Student: The target is the phage gp6-like head-tail connector protein: MTDADILVILKVDLQLSTTALDDYLSALIASAKEYIATEGIVLSTSTGDAMLVEMYAAYLYRQRREKVVAMPRMLRWALNNRLFEQKVGD

The starting minibinder is: MSVAEKIRELAERIKRRAEEVADVNPVLAAFLSHMAKFLGSFERDYEDYAKRYGISPEEAEEYMEEAIEMYERFKESVREFVRRARQ

Folding the sequences together gives this model.
């Protein structure tokens, strides 16, 4: 999946139908990839990695709009499992 | 109903939603299909995941309840997306 694909899915997740936020959301997608990389994960273009990027980007969006937002536990589990799979594959 | 049964039913509903979306938005359908597969495998193996990351079985069930709420919200957003696309 491409970043454009992730953007479409992210907008559905956030219930956004406008194009007015597309540049901002694309920047959040890029930031999500950077945060995931700092955890040691080497992202591919797979649908599974796209899901991880989308979940992280949605978290960043909500975090910036609300005062108290913890990372969803499922996102933390998905990140941990993805890193584990990578390490076993190494 | 157990948390594991709730996850299994949610995965089946998401899979059906993916089939309904496929002619409207095939990228979203592929994403939903992956979510359903992920939930199915996670439901099967969540105790091993919990042990690996130091989470009690009881805490893992709480995490699963949180995941159900998150994916139910996403599923409803897709439902609304499809409804708008077909008007």
């Amino acid at each position: 999946m491409t970043d454009a694909d992730i953007l479409v899915i992210l907008k559905v997740d956030l219930q956004l139908s406008t194009t007015a936020l597309d540049d901002y959301l694309s920047a959040l997608i890029a930031s999500a990839k950077e945060y995931i990389a700092t955890e040691g994960i080497v992202l591919s273009t797979s649908t599974g990695d796209a899901m991880l990027v989308e979940m992280y980007a949605a978290y960043l969006y909500r975090q910036r709009r609300e005062k108290v937002v913890a990372m969803p536990r499922m996102l933390r589990w998905a990140l941990n499992n993805r890193l584990f799979e990578q390490k076993v594959g190494d | 109903m157990s948390v594991a049964e709730k996850i299994r039913e949610l995965a089946e509903r998401i899979k059906r939603r993916a089939e309904e979306v496929a002619d409207v938005n095939p990228v979203l359908a592929a994403f939903l299909s992956h979510m359903a597969k992920f939930l199915g495998s996670f439901e099967r193996d969540y105790e091993d995941y919990a042990k690996r990351y130091g989470i009690s079985p009881e805490e893992a069930e709480e995490y699963m309840e949180e995941a159900i709420e998150m994916y139910e919200r996403f599923k409803e957003s897709v439902r609304e997306f499809v409804r708008r696309a077909r008007q």

Tutor: All structures and outcomes here are computed, with changes in binding read from a model's assessment of each interface rather than measured.

Student: The first trial is p.Phe31Glu/p.Tyr49Trp. Binder Phe31 rests against target Met1, Ile9, Met51 and Glu54, and Tyr49 against target Trp77. What happens?

Tutor: The pair ranks far lower than the start. Glu31 keeps only Ile9 and Met51, while Trp49 adds target Asn81. A carboxylate probably suits that greasy, partly acidic patch poorly, though the substitutions aren't separated.

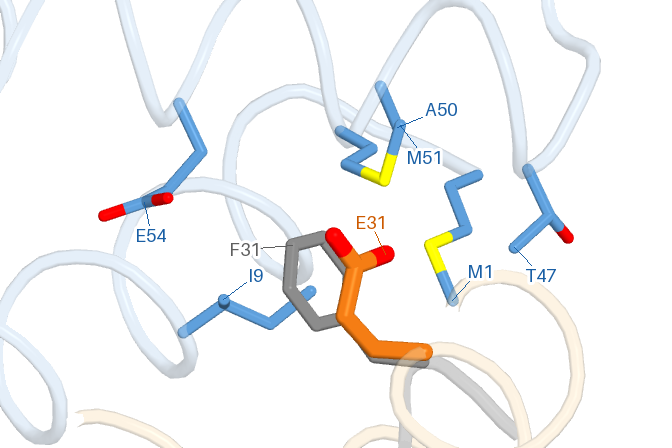
p.Phe31Glu with target Met1, Ile9, Met51 and Glu54, showing the old side chain in gray, the new in orange and the target in blue. The close-ups each come from a single predicted structure, whose polar contacts are dashed; the discussion ignores those that don't recur across predictions.

Student: What about p.Tyr46Glu/p.Phe74Arg? Binder Tyr46 grazes target Trp77, and Phe74 lies on target Ile9 and Asp13.

Tutor: This is predicted to destabilize the complex greatly. The model cannot place the binder reliably, so no new contacts can be read.

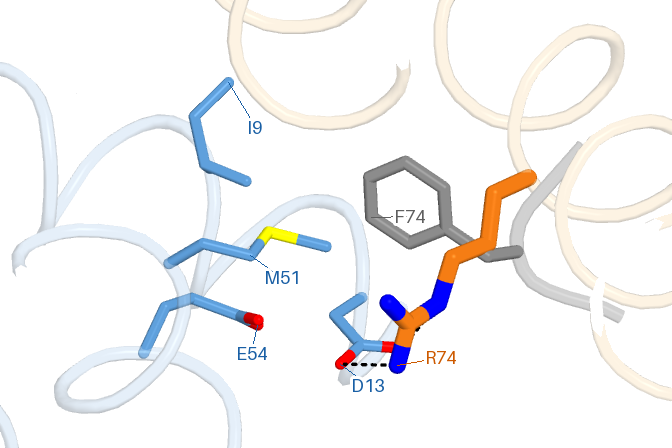
p.Phe74Arg with target Ile9, Asp13, Met51 and Glu54.

Student: In p.Tyr53Leu/p.Glu66Gln, binder Tyr53 and Glu66 start out hydrogen bonded to the backbones of target Asn80 and Arg73, respectively.

Tutor: It ranks lower. Neither replacement holds a lasting contact, so losing either bond may contribute.

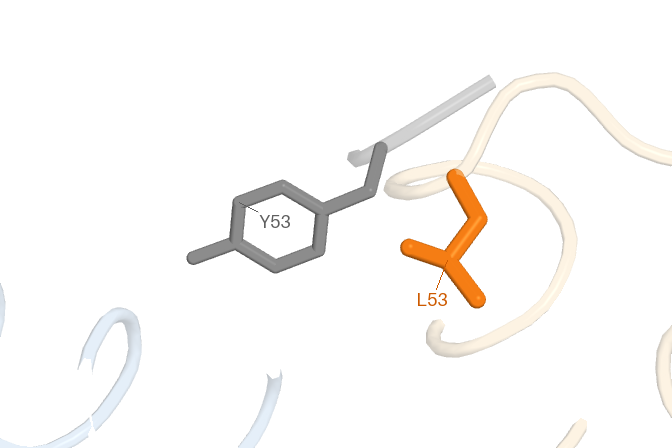
p.Tyr53Leu, with the old binder laid onto the new pose and no target residue near enough to draw.

Student: And p.Ala30Glu/p.Tyr49Lys? Binder Ala30 just brushes target Met1 and Thr47, and Tyr49 leans on target Trp77.

Tutor: The ranking hardly moves, so the start remains the best design so far. Glu30 meets Met1 and hydrogen bonds to Thr47; Lys49 keeps Trp77 and bonds to target Asn81. Both may be tolerated, or their effects may cancel.

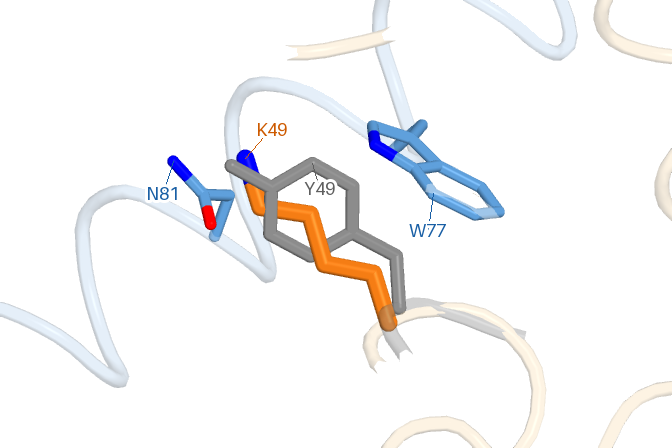
p.Tyr49Lys with target Trp77 and Asn81.

Student: Next is p.Asn25Tyr/p.Phe42Asp. Binder Asn25, in a loop, skims target Val8, while Phe42 sits against target Met74 and Trp77.

Tutor: A large destabilization is predicted. Tyr25 settles against Val8, but Asp42 loses both partners. I suspect the short, charged side chain, though this pair cannot establish that.

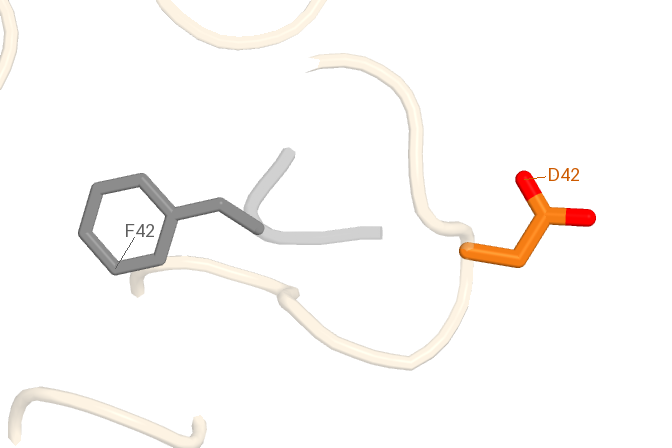
p.Phe42Asp, with the old binder overlaid on the new pose and no target residue within drawing range.

Student: What does p.Ala30Lys do to the binder's faint contact with target Met1 and Thr47?

Tutor: It is predicted to stabilize the complex and is carried forward. Lys30 lies against Met1, although binder Ser77 loses target Val12. Extra reach may help, but Glu30 also reached Met1 in a pair that gained nothing, so contacts don't fully explain this.

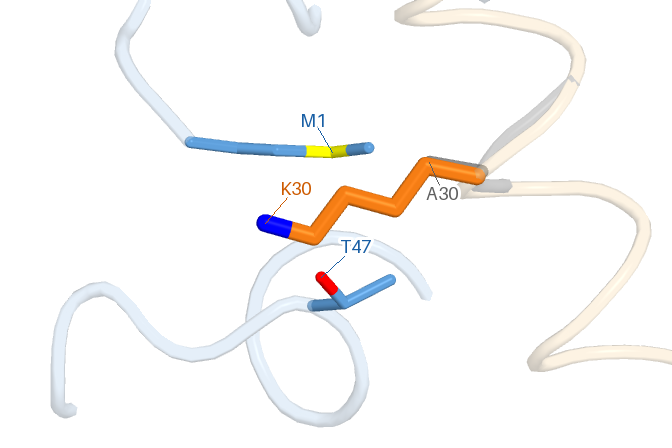
p.Ala30Lys with target Met1 and Thr47.

Student: Then p.Ala67Gly, where the binder's methyl group touches target Met74?

Tutor: It ranks about level with the best design so far and isn't kept. Gly67 scarcely reaches Met74, suggesting that the methyl contributes little.

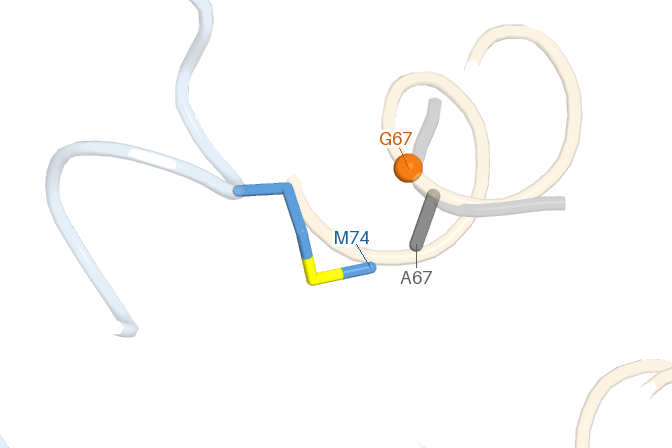
p.Ala67Gly with target Met74.

Student: How about p.Val27Ile/p.Tyr49Asp? Binder Val27 touches target Asp5; Tyr49 lies on target Trp77 and now hydrogen bonds to Asn80.

Tutor: That ranks lower. Ile27 adds target Ile9, and Asp49 keeps Trp77 while bonding to Asn81 instead. Aspartate may cover the indole less well than tyrosine or lysine, but either substitution could be responsible.

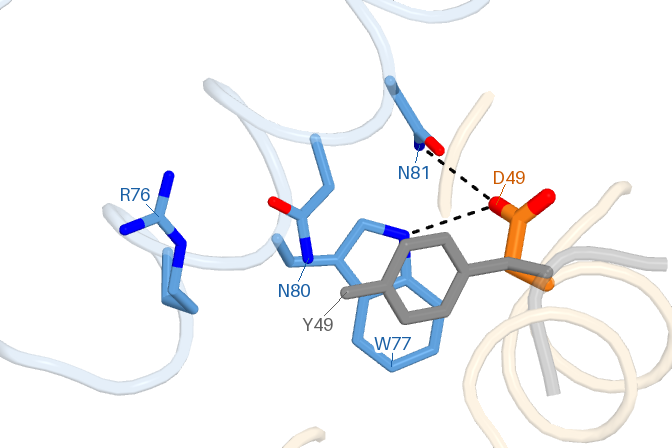
p.Tyr49Asp with target Arg76, Trp77, Asn80 and Asn81.

Student: p.Phe42Glu alone replaces the binder ring that meets target Met74 and Trp77. How does it fare?

Tutor: It is predicted to destabilize the complex severely. Glu42 makes no consistent contact, and binder Phe38 loses target Ala78. Together with the aspartate result, this suggests the patch needs nonpolar bulk.

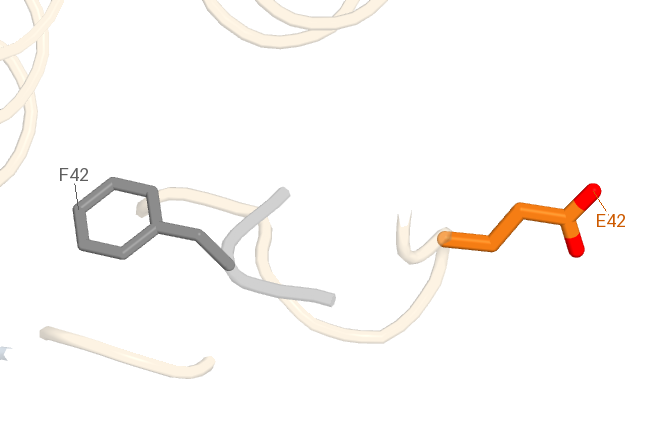
p.Phe42Glu, with the old binder superposed on the new pose and no target residue close enough to show.

Student: And p.Phe74His, at the binder position against target Ile9 and Asp13?

Tutor: The design ranks much lower. His74 hydrogen bonds to Asp13 but lets go of Ile9. Hydrophobic coverage seems worth more than that bond, which also fits the earlier arginine pair.

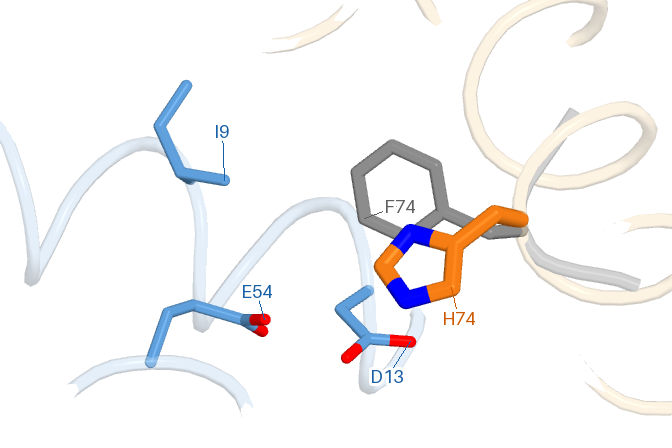
p.Phe74His with target Ile9, Asp13 and Glu54.

Student: What of p.Tyr46Ser? Binder Tyr46 has no persistent target contact in the best design so far.

Tutor: It ranks lower. Ser46 has none either, so direct contacts don't explain it. Binder Arg52 loses target Phe84 and Tyr53 gains contacts, so the ring might help position its neighbors.

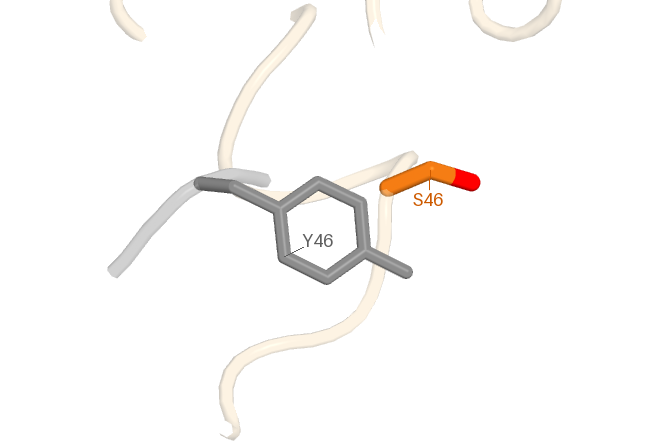
p.Tyr46Ser, with the old binder laid onto the new pose and no target residue near enough to draw.

Student: In p.Glu62Gln/p.Glu66Tyr, both binder glutamates engage target Arg73: Glu62 by a salt bridge, Glu66 by packing and a backbone hydrogen bond.

Tutor: The predicted destabilization is large. Gln62 disengages, and Tyr66 merely rests on Arg73. The arginine probably favors acidic partners, though the two losses can't be weighed separately.

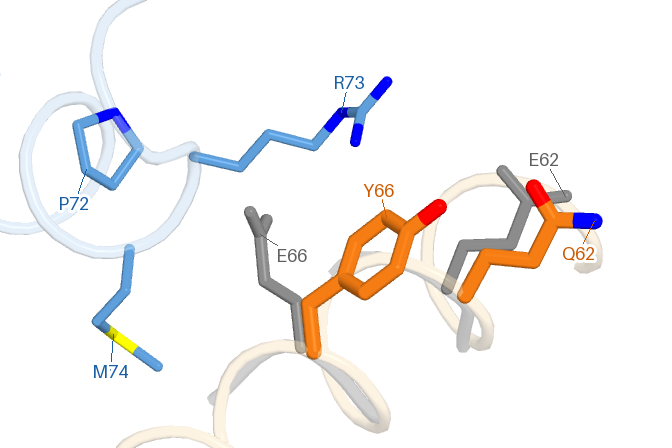
p.Glu62Gln/p.Glu66Tyr with target Pro72, Arg73 and Met74.

Student: Consider p.Tyr49His/p.Glu66Leu. Binder Tyr49 contacts target Trp77 and Asn80, and Glu66 bonds to the backbone of target Arg73.

Tutor: This ranks far lower. His49 keeps Trp77 and bonds to target Asn81; Leu66 touches Arg73 without the hydrogen bond. Every replacement of Glu66 has lost that bond and ranked lower, but always alongside another substitution.

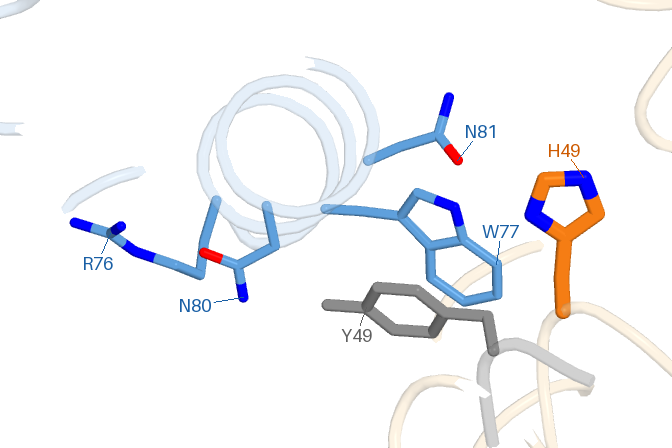
p.Tyr49His with target Arg76, Trp77, Asn80 and Asn81.

Student: What about p.Phe38Tyr/p.Ser77Lys? Binder Phe38 meets target Met51, Met74 and Ala78, and Ser77 hydrogen bonds to target Gln15.

Tutor: The pair is predicted to stabilize the complex and becomes the best design so far. Tyr38 keeps both methionines. Lys77 lies along target Gln15 and Asp13, forming a salt bridge and a backbone hydrogen bond with the latter. That pairing may outweigh the like charge of nearby target Arg62, but Tyr38 could also contribute.

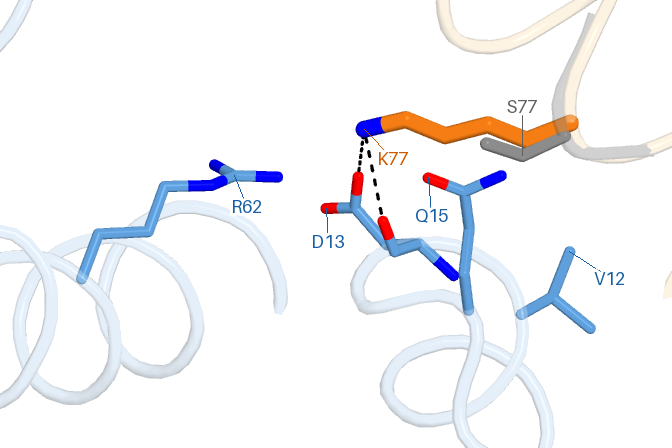
p.Ser77Lys with target Val12, Asp13, Gln15 and Arg62.

Student: And p.Met35Leu, where the binder only grazes target Met51?

Tutor: The ranking is essentially unchanged, and it isn't kept. Leu35 is just as marginal, probably making this a minor swap between nonpolar side chains.

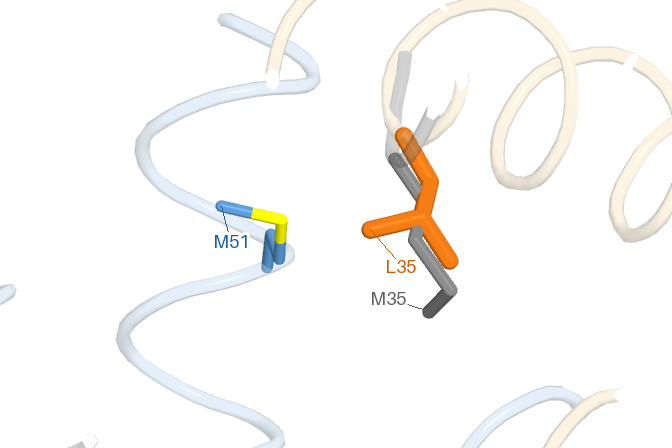
p.Met35Leu with target Met51.

Student: How does p.Phe31Tyr/p.Tyr63Ile fare? Binder Phe31 sits among target Met1, Ile9, Met51 and Glu54, and Tyr63 against target Arg73 and Trp77.

Tutor: It ranks higher and is kept. Tyr31 preserves the nonpolar contacts and hydrogen bonds to Glu54. Ile63 keeps both partners, and binder Glu59 gains a salt bridge with target Arg73. Unlike glutamate at 31, tyrosine offers Glu54 a donor while retaining the ring, which may help, although neither substitution is isolated.

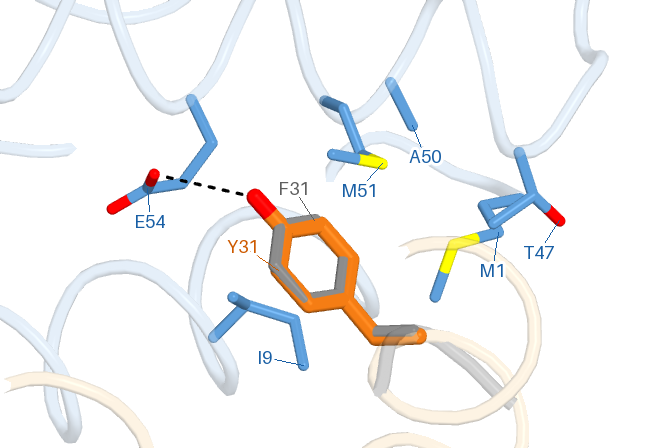
p.Phe31Tyr with target Met1, Ile9, Met51 and Glu54.

Student: Which design is best overall?

Tutor: The one carrying p.Ala30Lys/p.Phe31Tyr/p.Phe38Tyr/p.Tyr63Ile/p.Ser77Lys. It ranks far above the start, with a confidently predicted interface, and reads: MSVAEKIRELAERIKRRAEEVADVNPVLAKYLSHMAKYLGSFERDYEDYAKRYGISPEEAEEIMEEAIEMYERFKEKVREFVRRARQ

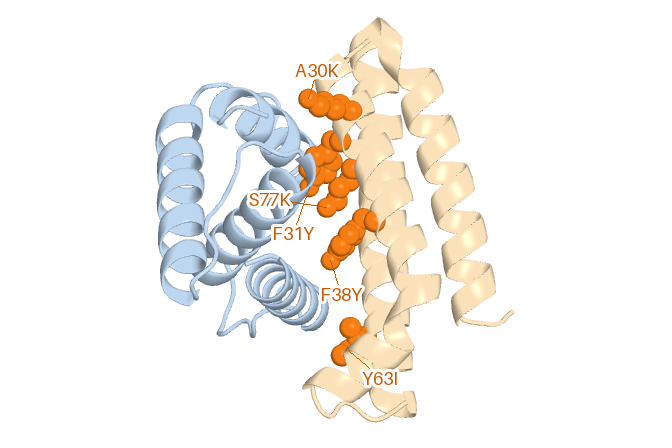
The final complex, with the target pale blue, the binder pale orange and side chains differing from the start as orange spheres.

Student: So what does this target want from a binder?

Tutor: The predictions favor aromatic side chains from the binder's second and third helices over the target's nonpolar patches. The clearest cases are binder Phe42 on target Met74 and Trp77, and binder Phe74 on target Ile9. Binder Tyr31 and Tyr38 cover target Met51. Lysine is favored at binder position 30, and tyrosine over serine at 46, for less clear reasons.

Paired substitutions suggest matching the target's charges too: binder Lys77 for target Asp13, the Tyr31 hydroxyl for target Glu54, and binder Glu59, Glu62 and Glu66 around target Arg73. Binder positions 35 and 67 tolerate the small changes tried.

The predictions disfavor acids at binder position 42, histidine at 74 and, less certainly, an acid at 31 or removing the glutamates at 62 and 66. New hydrogen bonds look most useful when the nonpolar packing survives.